# Substitutions in a minibinder against a Parvimonas acetyltransferase

The surface that the binder covers on [ribosomal protein bS18]-alanine N-acetyltransferase from Parvimonas spans several strands, the loops around them and a neighbouring stretch of helix. It mixes aromatic and aliphatic side chains with polar ones, many of them acidic.

Target sequence: MILYRYAENKDVFDILSLDNENFSNNFKEAFYLEYIKNQRVIVAEKEENVIGYVIFNQILDEAEIYKIVVLKELRKKQIAFKIIEFLLNELKKNNVKKIFLEVRKNNIPAINLYKKCGFINIREIVDYYNNPKENGIMMLKEVV

The starting design, a helical minibinder of 65 residues: NIKEEVKELFRIFREFLQTGDEEKTRKSLRELKEKLSKEEVKELIELYKKNSPKSEYIIISYFSQ

Folding the sequences together gives this model.
């Protein structure tokens, strides 16, 4: 059974471990602890282990999803979709009207996931990403 | 009303977080600041701080110069 919840400080090392499996340039522990303190991180927990998370922020009636990570072996199991669903419900409760994200143009699986969650492409941003250099796609979900 | 400018500051920070492009970020902040009075800059800084984790305050230090 997978529990979806706000992250707590105890989750930080699992989050960093997930990052190391997936990215070479990761946020520092102190950055995650600040976002956890401000209820800006949601985790998926299975058998007391963090198997996925989202980090985001909200300012006034807008929010942005910064990063979604799921344990490599579990990526085809709709866990990312359920993390996003949990987040969308929370943001709606918090009076968010617009939710933004950016994604690498060539990350087709992520783009398809976001479309399934109701995001649409709104802008392509030239050379938005580095290492390698790649265009970004800005996507938007309007909360009704 | 500075609510739109607070959201613009948020957008500039999001872009900085993704790209690390300090020069573009400073240019964007300068352009935003040029639209505002000194009093509006103070109000914008306070409103941004009320809505953000402290780690996002680095953008304010670039903005204040």
């Amino acid at each position: 059974m997978i529990l979806y919840r706000y992250a707590e400080n105890k989750d930080v090392f699992d989050i960093l471990s997930l990052d190391n499996e997936n990215f070479s340039n990761n946020f520092k522990e102190a950055f995650y602890l600040e976002y956890i303190k401000n209820q800006r991180v949601i985790v998926a927990e299975k058998e007391e282990n963090v198997i996925g998370y989202v980090i985001f922020n909200q300012i006034l009636d807008e929010a942005e999803i910064y990063k979604i990570v799921v344990l490599k072996e579990l990526r085809k199991k709709q866990i990312a979709f359920k993390i996003i669903e949990f987040l969308l419900n929370e943001l709606k409760k918090n009076n968010v009207k617009k939710i933004f994200l950016e994604v690498r143009k060539n990350n087709i699986p992520a783009i398809n996931l976001y479309k399934k969650c109701g995001f649409i492409n709104i802008r392509e941003i030239v050379d938005y990403y580095n290492n390698p250099k790649e265009n970004g796609i800005m996507m938007l979900k309007e909360v009704v | 009303n500075i609510k739109e400018e607070v959201k613009e500051l948020f957008r500039i920070f999001r872009e900085f977080l993704q790209t690390g492009d300090e020069e573009k970020t400073r240019k964007s902040l300068r352009e935003l600041k040029e639209k505002l009075s000194k009093e509006e800059v103070k109000e914008l800084i306070e409103l941004y701080k009320k809505n953000s984790p402290k780690s996002e305050y680095i953008i304010i230090s670039y903005f204040s110069q």

All structures and outcomes here are computed rather than measured, and the predictions may be mistaken. Each variant is made from the working design, the best one so far, and compared with it.

1. Phe10Tyr and Glu15Lys, both in helix 1 of the binder, together give a predicted loss. The first adds a hydroxyl to an aromatic ring, and the second reverses a charge. Neither the starting design nor the variant can be placed reliably on the target, so no contact explains the result.

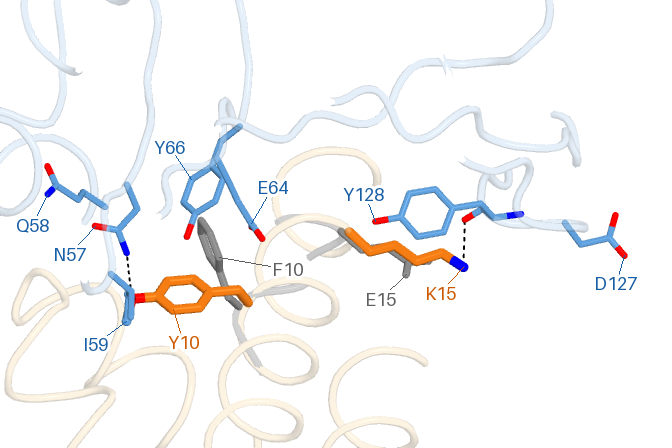
Phe10Tyr and Glu15Lys are shown with the old binder laid onto the new pose, old side chains in gray, new ones in orange, and target residues including Ile59, Glu64 and Tyr128 in blue. In every panel, a dashed line is a polar contact in that particular model; a bond that most other predictions lack is treated as absent in the text.

2. With Phe13Asp, also in helix 1, the binder is predicted to bind worse. Its position on the target remains uncertain. Aspartate is small, charged and a poor helix former, so it may unsettle packing that the phenylalanine ring supports.

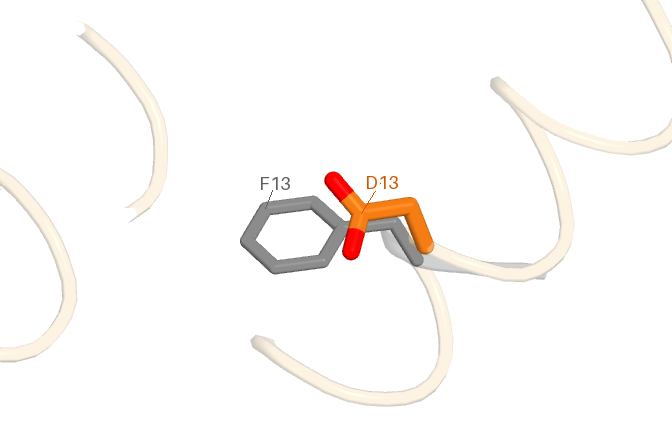
Phe13Asp is shown with the old binder laid onto the new pose and no target residue near enough to draw.

3. Pro53Ser, in the binder loop before helix 4, is disfavored by the calculation. There are no dependable contacts to compare. Serine is more flexible and more polar than proline, and either property could contribute.

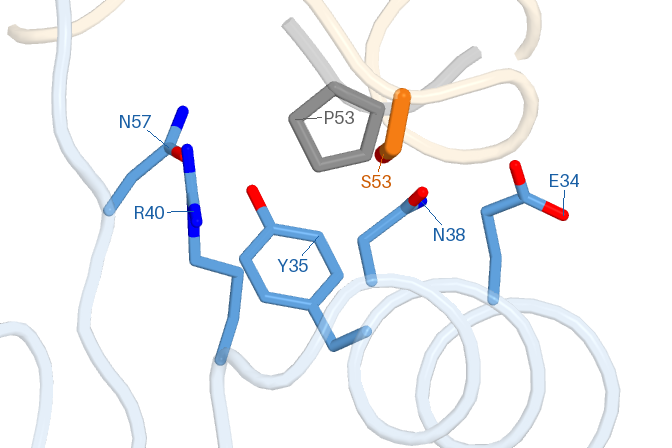
Pro53Ser is shown with target residues Glu34, Tyr35, Asn38, Arg40 and Asn57.

4. Glu56Met, in helix 4, makes the binder less likely to bind, by the model. A carboxylate gives way to a flexible nonpolar side chain. The result suggests that the polar group is useful, although without a settled pose it cannot be assigned a partner.

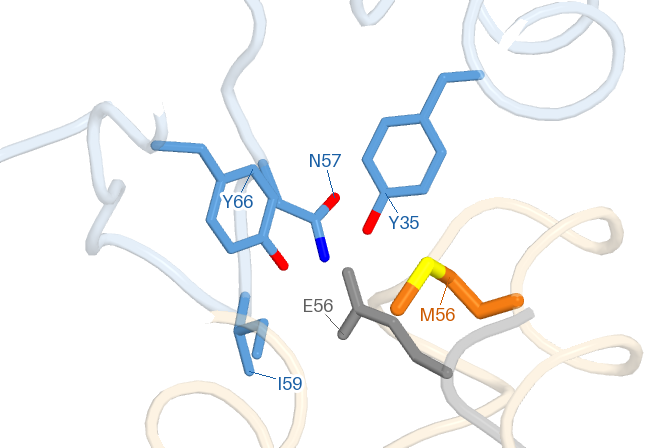
Glu56Met appears beside target residues Tyr35, Asn57, Ile59 and Tyr66.

5. Combining Phe10Val with Glu56Met brings a predicted loss, again with no reliable placement. Valine is smaller than phenylalanine and less suited to a helix. However, the methionine is already unfavorable alone, so this variant says little about position 10.

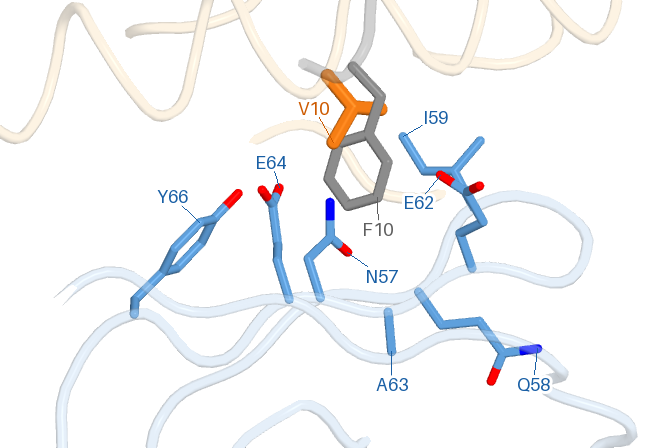
Phe10Val is shown with target residues including Asn57, Ile59 and Glu64.

6. Phe10Leu alone leaves predicted binding about the same. Leucine keeps the hydrophobic character of the position without the ring, which suggests that aromaticity is dispensable here in the starting design. The pose is still unresolved, and the substitution is not kept.

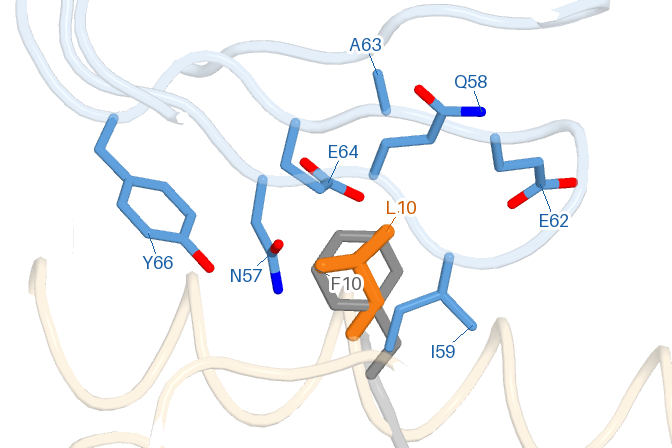
Phe10Leu appears with target residues including Ile59, Ala63 and Glu64.

7. The variant carrying Thr19Asn in helix 1 and Pro53Ser in the loop is predicted to bind worse. It yields no trustworthy contacts. The serine, unfavorable by itself, could account for the loss, leaving the effect of asparagine unknown.

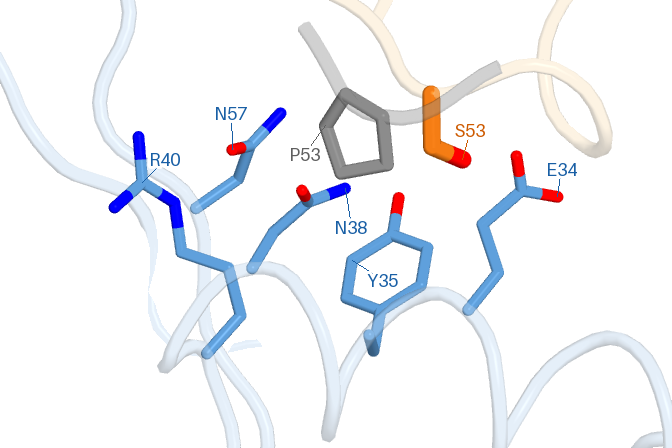
Pro53Ser, one of the two substitutions, is shown near target residues including Glu34, Tyr35 and Asn38.

8. Lys54Leu, at the start of helix 4, is neither favored nor disfavored by the calculation. This variant can be placed on the target, where the leucine only grazes the target's Glu34. A nonpolar side chain probably gains little beside a carboxylate. The starting sequence remains the working design.

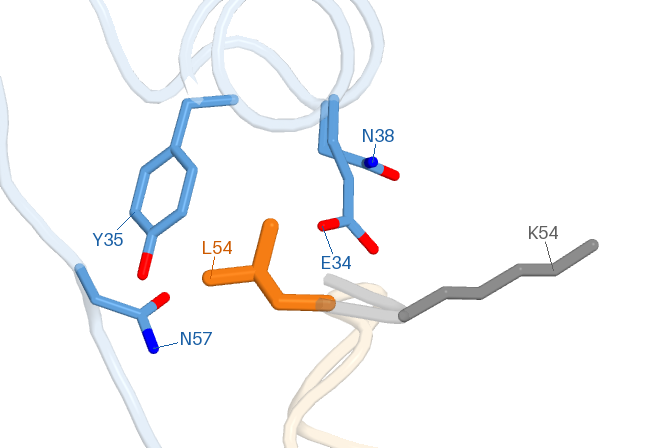
Lys54Leu is shown with target residues Glu34, Tyr35, Asn38 and Asn57.

9. Ser61Glu, farther along helix 4, produces a predicted gain. Unlike the starting design, the variant takes up a well-defined pose, yet the new glutamate has no consistent partner on the target. Its contacts therefore do not explain the gain. Glutamate forms helices more readily than serine and may help indirectly by steadying helix 4. This variant becomes the working design.

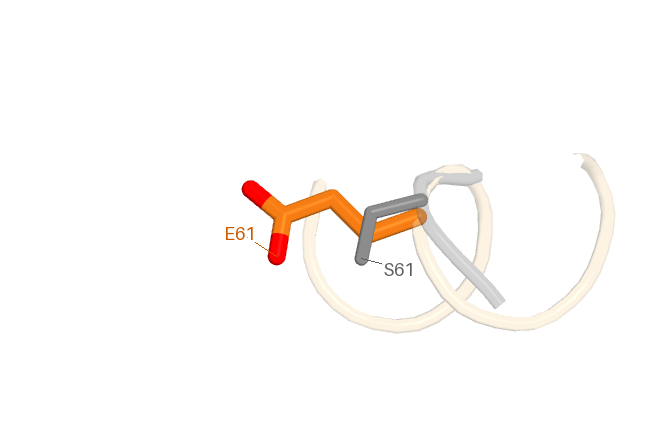
Ser61Glu is shown with no target residue close enough to draw.

10. With Leu17Ala, in helix 1, the binder is far less likely to bind, by the model. In the working design, Leu17 rests against the target's Phe27 and Tyr66; with alanine, the binder has no reliable pose. A branched hydrocarbon suits these aromatic rings, and a single methyl group is probably too short to reach them. Because the substitution is made alone, the loss can be assigned to this position.

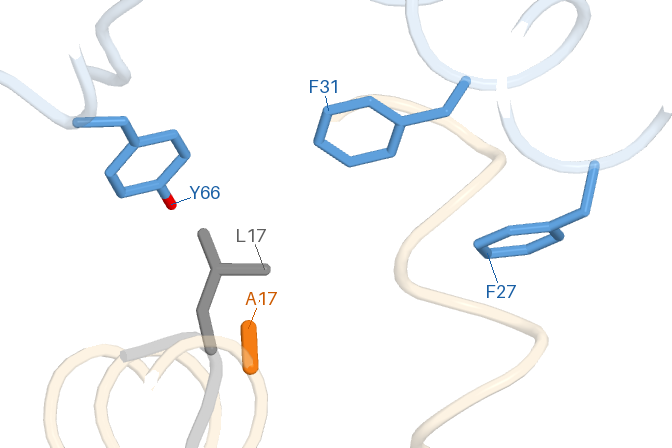
Leu17Ala appears beside target residues Phe27, Phe31 and Tyr66.

11. Glu15Gln in helix 1 and Tyr48Asp in helix 3 cause a large predicted loss. Beforehand, the binder's Glu15 forms a salt bridge with target Arg123, and its Tyr48 lies against target Ile59. Afterward, the placement is uncertain. Glutamine removes the charge needed for the salt bridge, while aspartate offers a charge to a hydrophobic side chain on a largely acidic surface. Either change, or both, could be responsible.

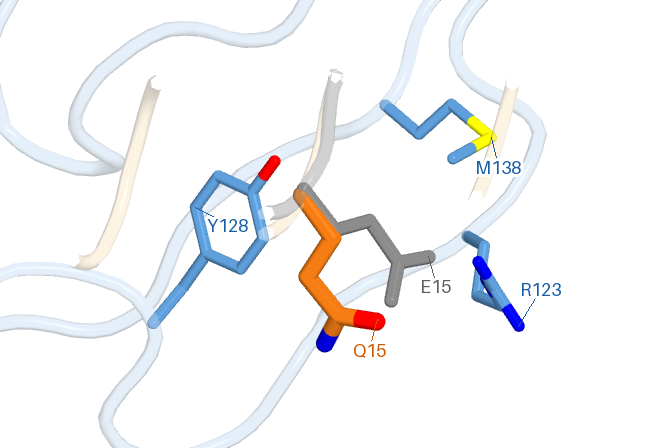
Glu15Gln is shown with the variant laid onto the earlier design's pose, beside target residues Arg123, Tyr128 and Met138.

12. The calculation disfavors Phe10Trp together with Gln18Ser, both in helix 1. In the working design, Phe10 sits against the target's Asn57, Ile59, Ala63 and Glu64, and Gln18 meets the target's Tyr128. The variant has no dependable pose. Tryptophan may be too bulky for its site, or serine too short to reach the tyrosine, but the two effects cannot be separated.

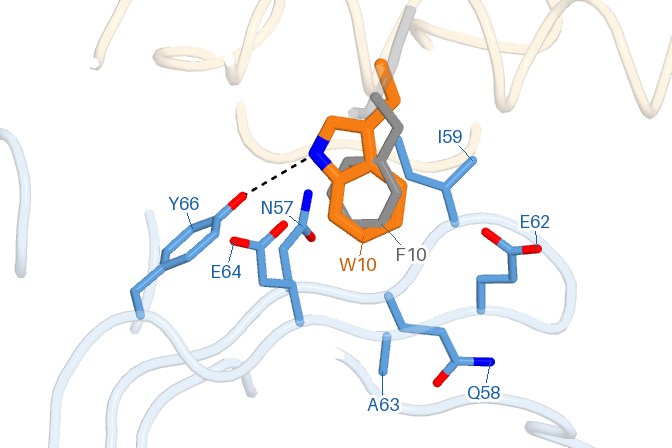
Phe10Trp is shown among target residues including Asn57, Ile59, Ala63 and Glu64.

13. Lys3Phe, near the beginning of helix 1, gives a variant predicted to bind worse. The lysine lies against the target's Leu60, presumably through its flexible hydrocarbon stem, whereas the variant cannot be placed with confidence. A rigid ring may fit this spot less easily. A hydrophobic neighbour on the target does not by itself call for a more hydrophobic binder residue.

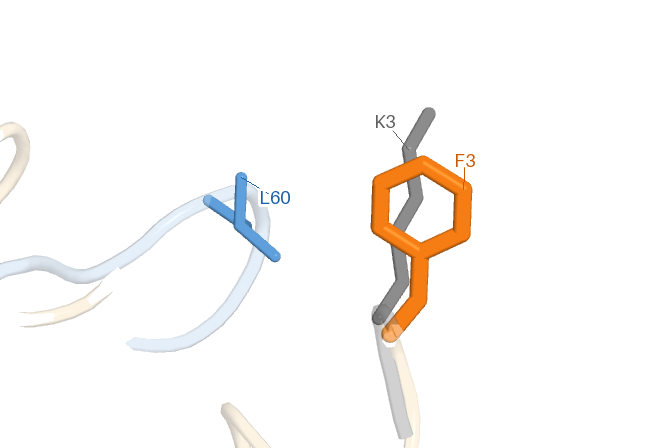
Lys3Phe is shown beside target Leu60, with the variant laid onto the earlier design's pose.

14. Glu56Trp, in helix 4, is strongly disfavored by the calculation. The glutamate forms hydrogen bonds with the target's Tyr35, Asn57 and Tyr66 and also leans against Tyr35. With tryptophan, the defined pose disappears. A carboxylate can accept hydrogen bonds from hydroxyl and amide groups, which a bulky indole cannot do in the same way. A need for such an acceptor would also fit the earlier loss with methionine.

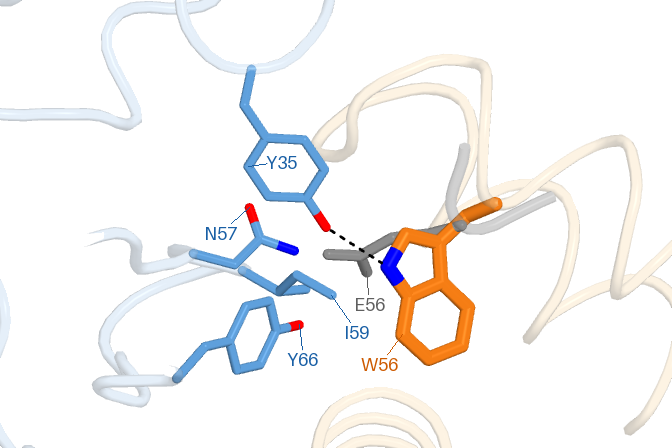
Glu56Trp appears with target residues Tyr35, Asn57, Ile59 and Tyr66.

15. When Leu17Met is paired with Glu56Lys, the binder is predicted to bind much worse. Leu17 had covered the target's Phe27 and Tyr66, and Glu56 had bonded to its Tyr35, Asn57 and Tyr66; no reliable arrangement replaces these contacts. Methionine remains hydrophobic but differs in shape, while lysine turns a negative acceptor into a positive donor. The lysine is the more drastic change chemically, though neither is tested alone.

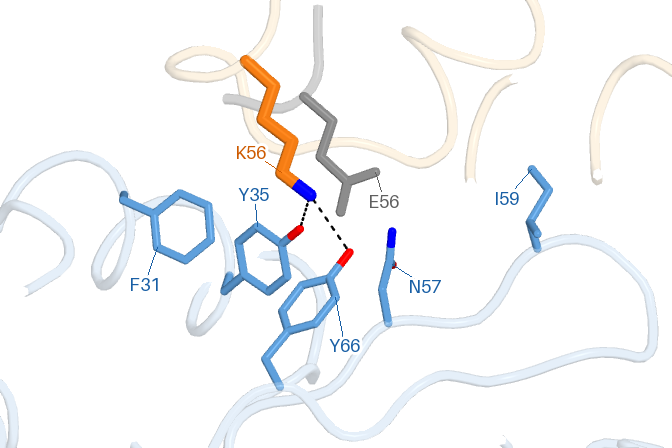
Glu56Lys is shown with target residues including Tyr35, Asn57 and Tyr66.

16. Phe10Ala in helix 1 and Pro53Ile in the loop yield a large predicted gain. Where Phe10 met the target's Asn57, Ile59, Ala63 and Glu64, alanine touches only Ile59. Ile53 keeps the proline's contacts with target Tyr35 and Asn38, and exchanges Asn57 for Glu34.

The interface also shifts elsewhere. Binder Lys7 gains a salt bridge with target Glu62, although binder Glu4 now brings a like charge close to that residue. Binder Arg14 leaves target Phe100 and meets Tyr66, while binder Tyr48 and Asn51 lose touch with target Ile59. The smaller alanine may let helix 1 settle differently against the strands, and isoleucine may offer the target's helix more nonpolar surface. The gain belongs to the pair, and both substitutions enter the working design.

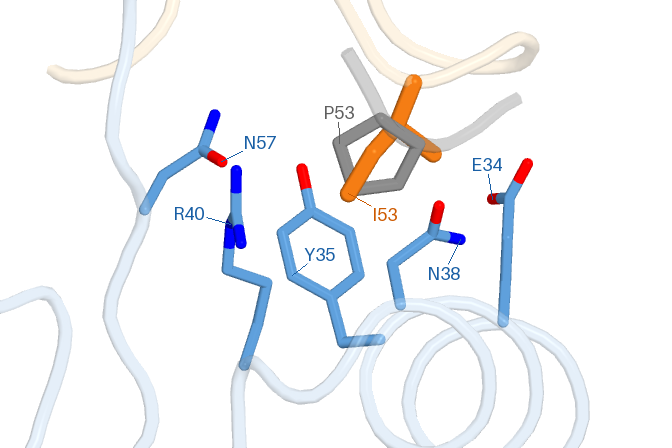
Pro53Ile appears with target residues Glu34, Tyr35, Asn38, Arg40 and Asn57.

17. Lys24Arg, in helix 2, makes the binder more likely to bind, by the model. Lysine only brushes the target's Ile125, whereas arginine also skims Val126, Asp127 and Tyr128. Meanwhile, binder Glu15 no longer rests against target Tyr128. The broad guanidinium group may suit a loop bearing an acid and an aromatic ring, but such light contacts make this explanation tentative. The substitution is carried forward.

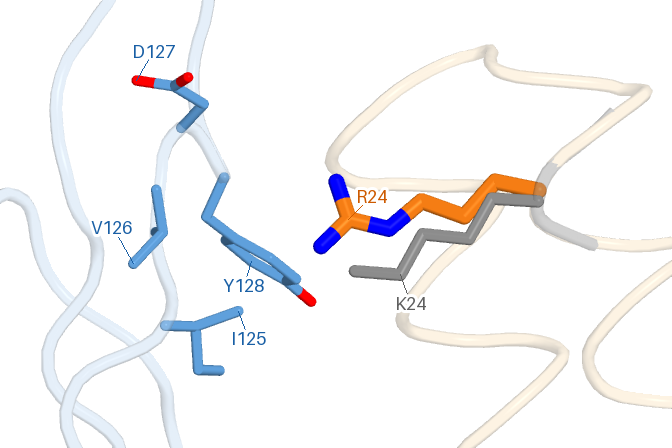
Lys24Arg is shown beside target residues Ile125, Val126, Asp127 and Tyr128.

18. Lys7His in helix 1 and Glu56Leu in helix 4 lead to a large predicted loss. Histidine stays against the target's Leu60 and Glu62, but replaces the lysine's salt bridges to Asp61 and Glu62 with a hydrogen bond to Asp61. Leucine gives up the glutamate's hydrogen bonds to target Tyr35 and Asn57, and only grazes those residues and Tyr66.

Elsewhere, binder Lys3 trades contact with target Leu60 for a salt bridge to Asp61, and binder Glu15 returns to target Tyr128. Binder Gln18 meets target Tyr129 but loses its hydrogen bond to the Tyr66 backbone, and binder Ala10 leaves target Ile59. The new contacts apparently fail to compensate for the lost ones, though the cost cannot be divided between the two substitutions. Neither is kept.

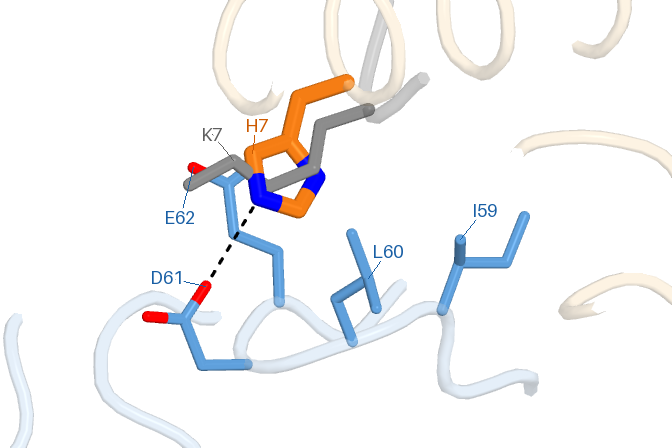
Lys7His is shown with target residues Ile59, Leu60, Asp61 and Glu62.

The best design overall is variant 17, which carries Phe10Ala, Lys24Arg, Pro53Ile and Ser61Glu. It is predicted to bind far better than the starting design, and its interface is modelled with confidence.

Final sequence: NIKEEVKELARIFREFLQTGDEERTRKSLRELKEKLSKEEVKELIELYKKNSIKSEYIIIEYFSQ

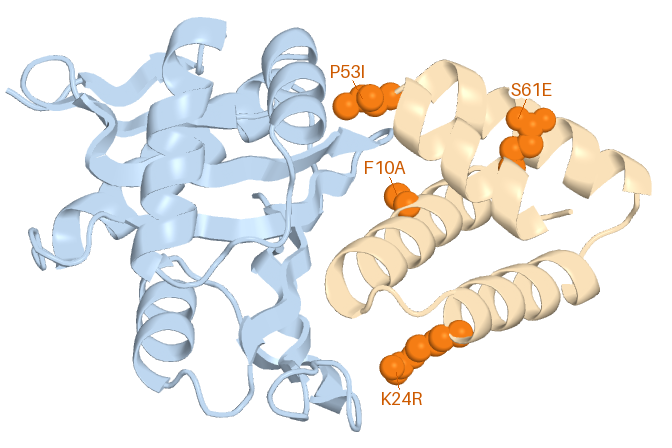
The whole final complex is shown with the target in pale blue, the binder in pale orange and the side chains that differ from the start as orange spheres.

The predictions favor a binder whose first helix matches both the nonpolar and the acidic parts of this surface. Leucine at position 17 covers the target's Phe27, Phe31 and Tyr66, while binder Lys3, Val6 and Ala10, joined by Asn51 of helix 3, meet the target's Ile59 or Leu60. Long positive side chains complement the acids: Lys7 pairs with target Asp61 and Glu62, and Arg14 with target Glu64 and Glu102, although neither is varied alone. Binder Gln18 bonds to the backbone of target Tyr66 and, with Thr19, rests against target Tyr128.

Near the target's helix, the predictions favor a hydrogen-bond acceptor at position 56, where glutamate engages target Tyr35 and Asn57, while neighbouring Ser55 bonds to target Glu34. Isoleucine at 53 and a small alanine at 10 are favored as a pair. Arginine at 24 and glutamate at 61 each bring a predicted gain despite little or no direct contact.

The changes to avoid, by the model, are shortening Leu17 to alanine, replacing Glu56 with a nonpolar side chain, and introducing phenylalanine at 3, aspartate at 13 or serine at 53. Variants that remove the charge of Lys7 or the ring of Tyr48 are also strongly disfavored, but each includes a second substitution, so those cautions are less certain.